Biochemist: The target is a SLAP domain-containing protein from Fictibacillus.

Target sequence: MQRLMFEQKWDQTISEQDRALITNLFEQSKHEEGAPVKFTFVRSALNHKGDLLVMCLLHHFGGETLTFSEQELTYYEKGSAVAQSVFTITHTALPPHTSMPWTFIFPKQTVMKQPTLAHGELRL

Starting nanobody, numbered sequentially along the chain: QVQLVESGGGLVQAGGSLRLSCAASGRTSSIKAMGWFRQAPGKEREFVAVVYIGLGVTDYAHSVKGRFTISRDNAKNTVYLQMNSLKPEDTAVYYCAVSFSYNVGKGWDYWGQGTQVTVSS

Folding the sequences together gives this model.
């Protein structure tokens, strides 16, 4: 059975309204659709330095602990590649059958096209 | 409309600590980011720290990394700045700011009146 997990740092940044939003998105998207890993878009932002922040639910459907090591991700808006960067998640291993919110930070220099902050998609 | 009230400033010896608070009131459900800035006499206002609401991300100016910590109390719409290992160069008026947009780089929507922090040697 798929579980929703929040890292401790989220208690400092997430409202009850956002917690409810994420919980609802999890219930709607927790089913595997063929791939062992899935990203469900939540929101995006541009920080004060011009970096692109992309928040998703990271779904791990596999039976072993998942880590990301130098994993390339590409972010799309309306079918166009907007940013591409390499990510490592080592401080939080994702247990089997677990989903969690995660924000990927694309440094300004990796942003290829002006983000509109519309609904987007992360791809491996 | 949002009002921001900073508190917790004061005089402290070098090496000491202070905790600043910024309480937001009004239409706070629209706040997407809360940040701290500072301005020393004769200098331009500079970024100190930020928390991005609902994204699980904080960030800091290089000059304060490892010494300052930003945190938030979701229930009270209050952001804090814990300032440790204070130095005389941290002396400034500290301002709280909020953004109603996830495009924070375009600017900040509301500012507090500021709270004075003075670090003596």
């Amino acid at each position: 059975m798929q579980r929703l997990m929040f890292e401790q740092k989220w208690d400092q940044t997430i409202s009850e309204q956002d917690r409810a939003l994420i919980t609802n998105l999890f219930e709607q998207s927790k089913h595997e659709e063929g791939a062992p890993v899935k990203f469900t878009f939540v929101r995006s932002a541009l920080n004060h330095k011009g970096d692109l922040l992309v928040m998703c639910l990271l779904h791990h459907f596999g039976g072993e602990t998942l880590t990301f090591s130098e994993q390339e991700l590409t972010y799309y808006e309306k079918g166009s590649a907007v940013a591409q960067s390499v990510f490592t998640i080592t401080h939080t291993a994702l247990p089997p059958h677990t989903s969690m919110p995660w924000t990927f930070i694309f440094p300004k220099q990796t942003v290829m096209k002006q983000p509109t902050l519309a609904h987007g998609e992360l791809r491996l | 409309q949002v009002q921001l009230v900073e508190s917790g400033g004061g005089l402290v010896q070098a090496g000491g600590s202070l905790r600043l608070s910024c309480a937001a009131s009004g239409r706070t459900s629209s706040i997407k980011a809360m940040g701290w800035f500072r301005q020393a006499p004769g200098k331009e206002r500079e970024f100190v720290a930020v928390v991005y609401i609902g994204l699980g991300v904080t960030d800091y100016a290089h000059s304060v990394k490892g010494r300052f910590t930003i945190s938030r109390d979701n229930a009270k719409n209050t952001v804090y700045l814990q300032m440790n290992s204070l130095k005389p160069e941290d002396t400034a008026v500290y301002y709280c700011a909020v953004s109603f947009s996830y495009n924070v780089g375009k600017g900040w929507d509301y500012w507090g009146q500021g709270t004075q922090v003075t670090v003596s040697s």

Structural biologist: All structures and binding effects here are predictions from computer-modelled interfaces, not measurements.

Biochemist: Does Tyr52→Asp, in CDR2, make the nanobody stick better to the target?

Structural biologist: No, predicted binding gets worse. The tyrosine lies against the target's Asn47 and Leu53 and hydrogen-bonds to His48. With aspartate, the nanobody docks differently and this residue meets the target's Pro36 instead. A short, charged side chain probably cannot replace the ring against Leu53.

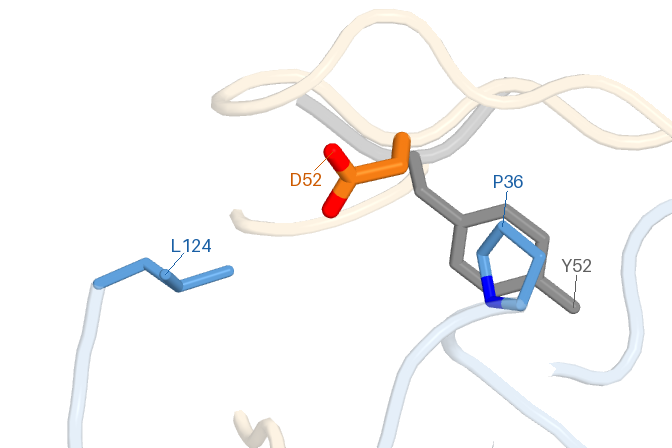
Tyr52→Asp near target Pro36 and Leu124, with the old binder overlaid on the new pose; the old side chain is gray, the new one orange and target residues blue. Only one of the repeated predictions is pictured each time, with dashes for its possible hydrogen bonds; the discussion ignores those that don't recur across predictions.

Biochemist: Is binding preserved in the CDR2 double mutant Tyr52→Pro/Ile53→Val?

Structural biologist: No, it is predicted to fall sharply, and no reliable binding arrangement emerges. Ile53 only grazes the target's Thr13 and Asp18, so I suspect the proline, which removes the ring and constrains the backbone. This mutant cannot separate the two, though.

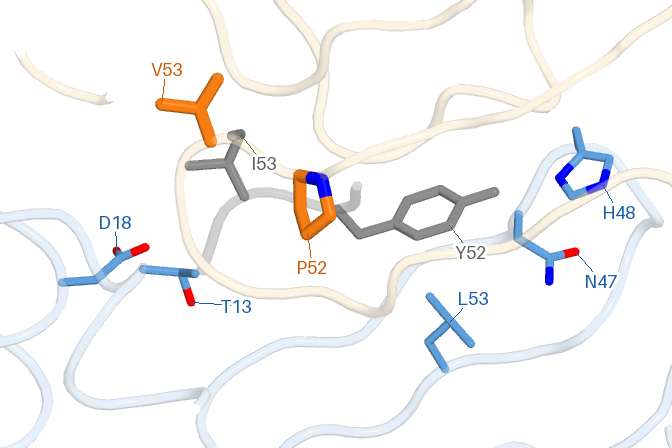
Tyr52→Pro/Ile53→Val, with target Thr13, Asp18, Asn47, His48 and Leu53.

Biochemist: Which way does Tyr102→Leu, in CDR3, shift affinity?

Structural biologist: Downward, by prediction. Leucine keeps the contact with the target's Ala45 and the backbone hydrogen bond to Leu46, but loses tyrosine's packing and hydrogen bond with the target's Arg43. An aromatic face suits arginine's flat, charged end, which may explain the loss.

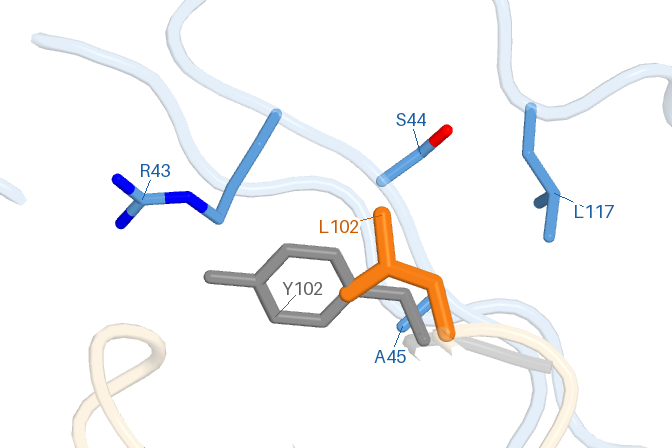
Tyr102→Leu, with target Arg43, Ser44, Ala45 and Leu117.

Biochemist: With Gly54→Ser, in CDR2, does the nanobody become less sticky?

Structural biologist: Yes, less sticky in the model. Glycine's backbone hydrogen-bonds to the target's Thr13 and Arg43. Serine keeps the first bond and adds others to the target's Ser15 and Asp18, but the Arg43 bond goes, as do those from the nanobody's Tyr52 to His48 and Tyr102 to Arg43. New polar contacts may gain little when those groups must first shed water.

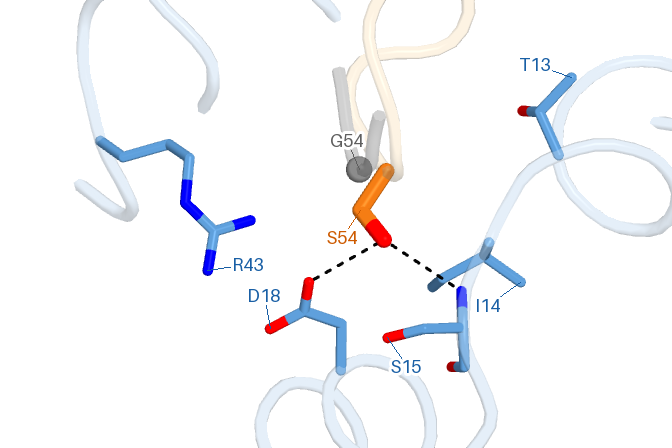
Gly54→Ser, with target Thr13, Ile14, Ser15, Asp18 and Arg43.

Biochemist: True or false: Asp59→Tyr, in CDR2, makes a weaker binder.

Structural biologist: True, it is predicted to be much weaker, with no dependable docking. Asp59 forms a salt bridge with Lys49 in a target loop. Tyrosine removes the charge and adds bulk, and either could unsettle the interface.

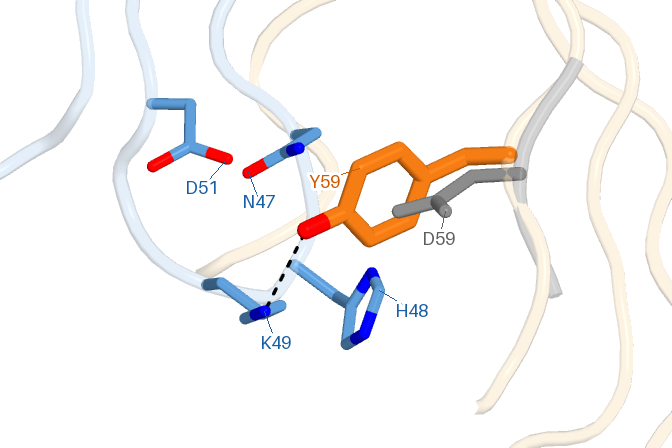
Asp59→Tyr, with target Asn47, His48, Lys49 and Asp51.

Biochemist: Does Gly54→Asp help it stick?

Structural biologist: No, computed binding worsens. Aspartate keeps the backbone bond to the target's Arg43 and hydrogen-bonds to Ser15, but loses the bond to Thr13. It also sits close to the target's Asp18, where the two negative charges probably repel. The starting design remains the parent sequence.

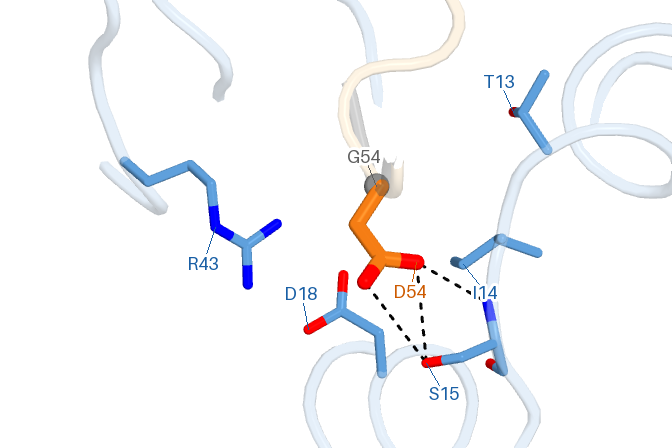
Gly54→Asp, with target Thr13, Ile14, Ser15, Asp18 and Arg43.

Biochemist: Does binding survive Gly54→Leu/Val104→Leu, spanning CDR2 and CDR3?

Structural biologist: It survives and improves in the prediction, so this becomes the parent sequence. Leu54 nestles among the target's Asp18, Ile22, Arg43 and Met55, and its backbone now bonds to Trp10. Leu104 retains valine's backbone bond to the target's Leu46 and adds contact with Asn47. The nanobody's Tyr52 and Tyr102 lose their hydrogen bonds to His48 and Arg43, so the added packing apparently outweighs them. Neither leucine can take the credit from this mutant alone.

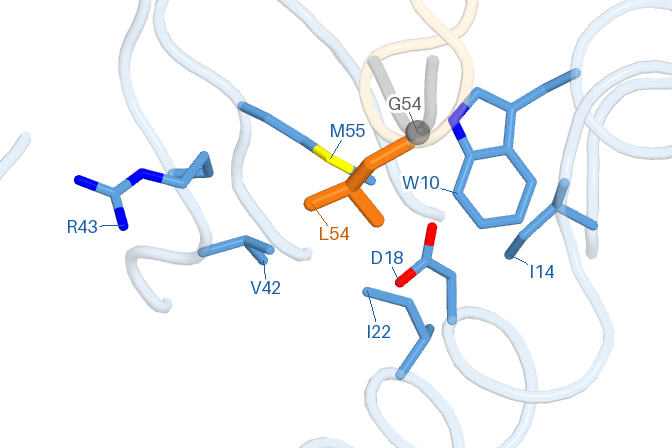
Gly54→Leu, with target Trp10, Ile14, Asp18, Ile22, Val42, Arg43 and Met55.

Biochemist: Predict the direction for Gly105→Leu, in CDR3.

Structural biologist: Upward; affinity likely rises, and the mutation is carried forward. Glycine hardly reaches the target's Asn47, whereas leucine rests on the target's His48 and Gly50, probably covering surface that glycine leaves open. The nanobody's Asn103 also gains contact with the target's Leu117.

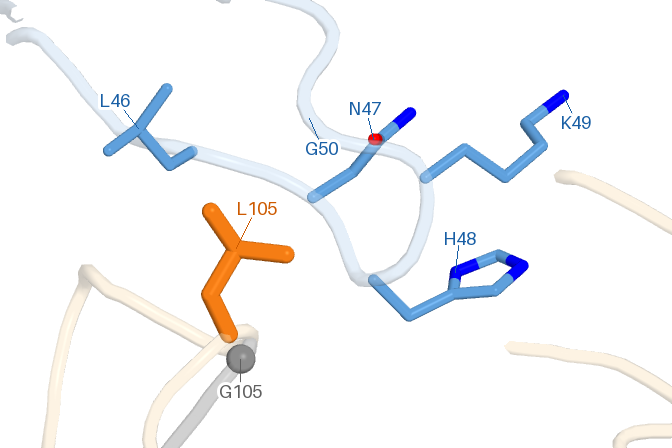
Gly105→Leu, with target Leu46, Asn47, His48, Lys49 and Gly50.

Biochemist: Is the Leu105→Val mutant less sticky?

Structural biologist: No, it is predicted to be about equally sticky. The shorter valine only brushes the target's Leu46, Asn47, His48 and Gly50, so leucine's closer packing seems dispensable, and the contacts don't fully explain its advantage over glycine. The parent sequence keeps leucine.

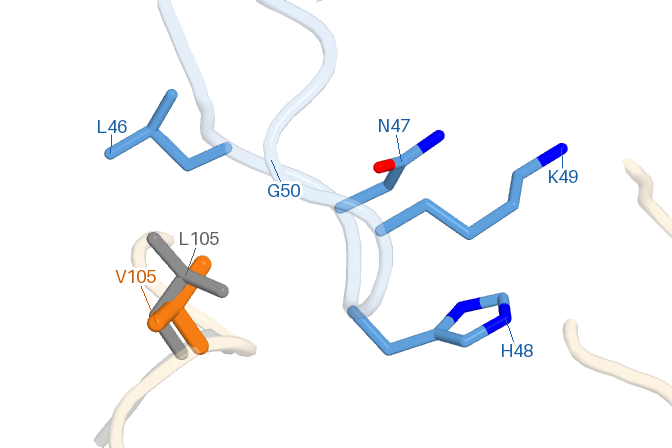
Leu105→Val, with target Leu46, Asn47, His48, Lys49 and Gly50.

Biochemist: True or false: Gly56→Gln, in CDR2, weakens binding.

Structural biologist: False, modelled binding strengthens, and glutamine joins the parent sequence. Glycine scarcely meets Trp10 and Thr13 on a target helix. Glutamine lies against both and hydrogen-bonds to Thr13, so its length and polar tip seem suited to this patch. The gain comes even though the nanobody's Leu54 loses its contacts with the target's Trp10 and Ile22.

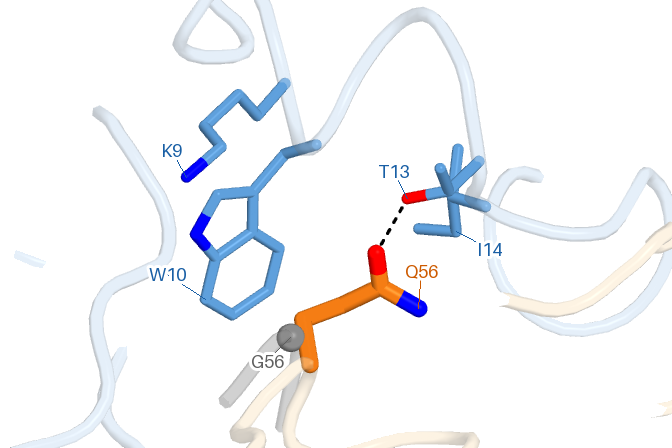
Gly56→Gln, with target Lys9, Trp10, Thr13 and Ile14.

Biochemist: Does Leu55→Phe/Val57→Arg, also in CDR2, improve binding?

Structural biologist: No, binding is expected to worsen. Phenylalanine keeps leucine's contacts with the target's Leu53, Met55 and Thr103 and extends to Arg43, Ser44 and Ala45. Arginine still touches the target's Thr103 and Ile105 and bonds to the Thr103 backbone, but loses valine's contact with Leu53. Crowding, or a charge on this largely hydrophobic strand surface, could be responsible; neither mutation is isolated.

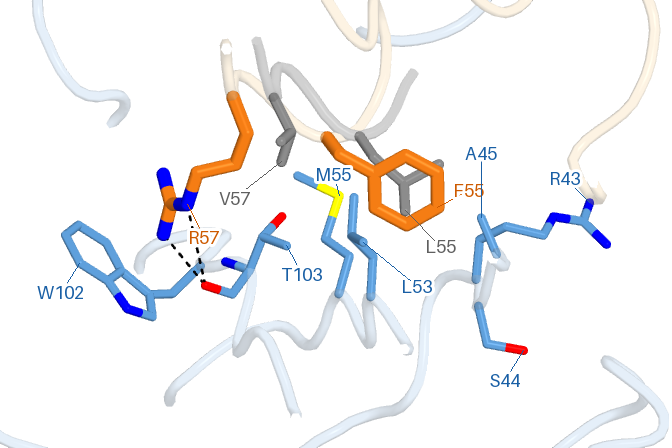
Leu55→Phe/Val57→Arg, with target Arg43, Ser44, Ala45, Leu53, Met55, Trp102 and Thr103.

Biochemist: Is binding preserved with the reversion Leu54→Gly?

Structural biologist: No, the predicted loss is large. Leucine's packing against the target's Asp18, Arg43 and Met55 disappears, and the nanobody's Leu55 and Val57 lose packing on the target's Thr103 and Ile105, respectively. Hydrogen bonds to Arg43 return, from Gly54 and Tyr102, without compensating. This isolates Leu54 as important in the present parent sequence, probably because it fills space and steadies CDR2.

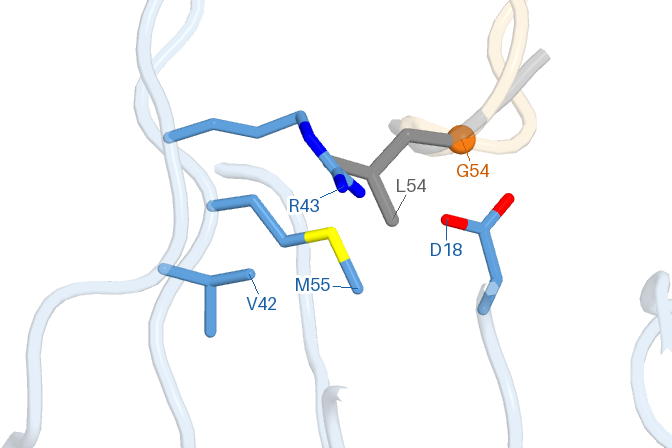
Leu54→Gly, with target Asp18, Val42, Arg43 and Met55.

Biochemist: In which direction does Asn103→Phe, in CDR3, move affinity?

Structural biologist: Steeply downward, according to the prediction. Phenylalanine keeps asparagine's contacts with the target's Leu46 and Leu117 and adds Thr116, while the nanobody's Val57 loses contact with the target's Ile105. These small differences don't explain such a large drop.

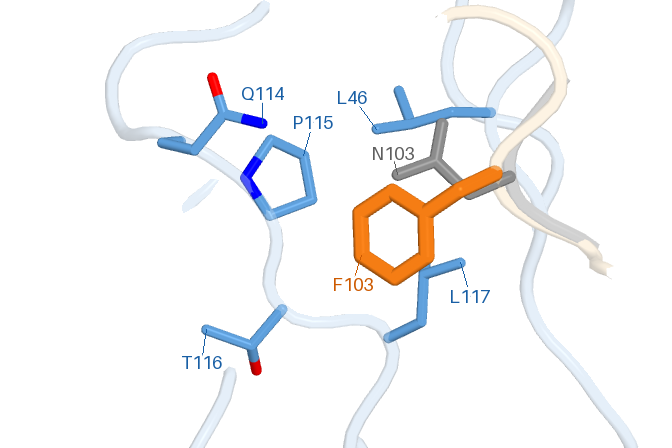
Asn103→Phe, with target Leu46, Gln114, Pro115, Thr116 and Leu117.

Biochemist: Does Tyr52→Phe make the nanobody less sticky?

Structural biologist: No, it is predicted to be stickier, and this becomes the parent sequence. By now the tyrosine touches the target's Asn47 and Leu53 without hydrogen-bonding to His48. Phenylalanine keeps that packing and adds the target's Ala45, while the nanobody's Asp59 gains contact with His48. Shedding an unpaired hydroxyl may let the ring settle better, whereas aspartate and proline remove the ring altogether.

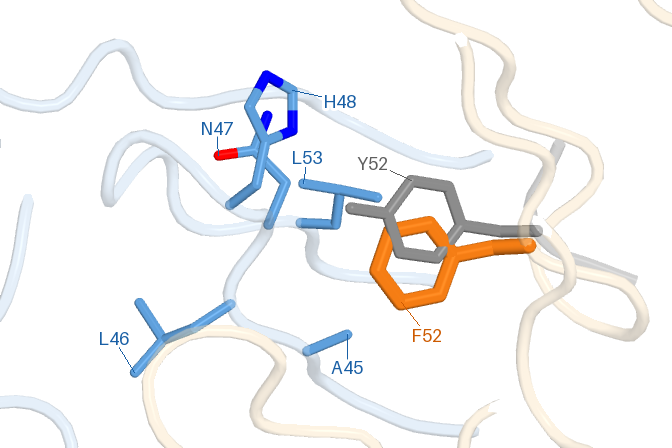
Tyr52→Phe, with target Ala45, Leu46, Asn47, His48 and Leu53.

Biochemist: True or false: Leu54→Asn gives a weaker binder.

Structural biologist: True, as modelled. Asparagine is similar in size and still touches the target's Asp18 and Arg43, but it loses Met55, and the nanobody's Asp59 loses contact with the target's His48. Hydrogen bonds to Arg43 return here too, to no net benefit. Together with serine, aspartate and glycine, this suggests the site favors hydrophobic bulk despite its charged neighbors.

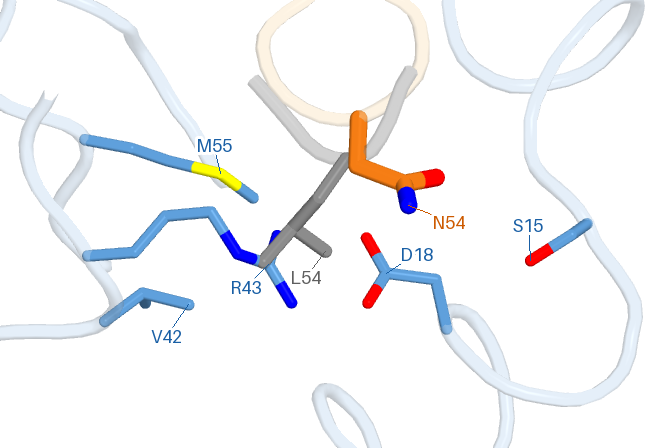
Leu54→Asn, with target Ser15, Asp18, Val42, Arg43 and Met55.

Biochemist: Does Leu104→Tyr make it stick better?

Structural biologist: No, predicted binding is worse. Tyrosine keeps the backbone bond to the target's Leu46 and the contact with Asn47, and reaches His48. However, the nanobody's Asn103 loses contact with Leu46, and its Leu105 loses His48 and Gly50. The larger ring seems to displace its neighbors, so leucine stays.

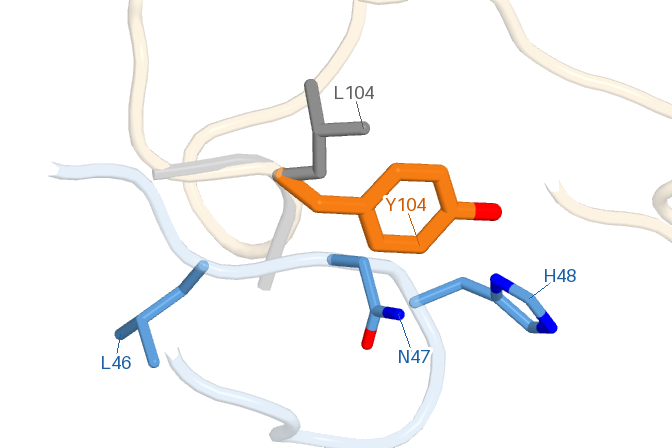
Leu104→Tyr, with target Leu46, Asn47 and His48.

Biochemist: Which design comes out best overall?

Structural biologist: The one carrying Tyr52→Phe/Gly54→Leu/Gly56→Gln/Val104→Leu/Gly105→Leu. It is predicted to bind far better than the starting nanobody, with a confidently modelled interface.

Its sequence is: QVQLVESGGGLVQAGGSLRLSCAASGRTSSIKAMGWFRQAPGKEREFVAVVFILLQVTDYAHSVKGRFTISRDNAKNTVYLQMNSLKPEDTAVYYCAVSFSYNLLKGWDYWGQGTQVTVSS

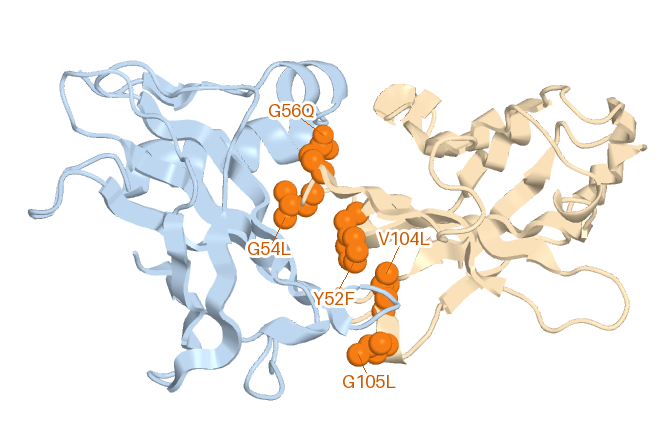
The whole final complex, with the target pale blue, the binder pale orange and side chains that differ from the start shown as orange spheres.

Biochemist: So what does this target want from a binder?

Structural biologist: The predictions favor a largely hydrophobic CDR2 over the target's strands. That means a plain aromatic ring at nanobody position 52, against target Ala45, Asn47 and Leu53, and leucine at 54, against target Asp18, Arg43 and Met55. The nanobody's Leu55 and Val57 extend this patch to the target's Thr103 and Ile105. Beside it, they favor glutamine at 56, reaching target Trp10 and Thr13, and a negative charge at 59, paired with target Lys49.

In CDR3, the backbone at positions 102 and 104 bonds to the target's Leu46. The predictions favor tyrosine at 102 against target Arg43, asparagine at 103, leucine over tyrosine at 104, and leucine or valine at 105, beside target His48 and Gly50.

They disfavor losing the ring at 52 or 102, glycine or small polar residues at 54, tyrosine at 59, aromatic bulk at 103 or 104, and phenylalanine at 55 combined with arginine at 57. Extra contacts or hydrogen bonds do not by themselves raise predicted affinity; the favored side chains appear to fill open space while leaving the main packing in place.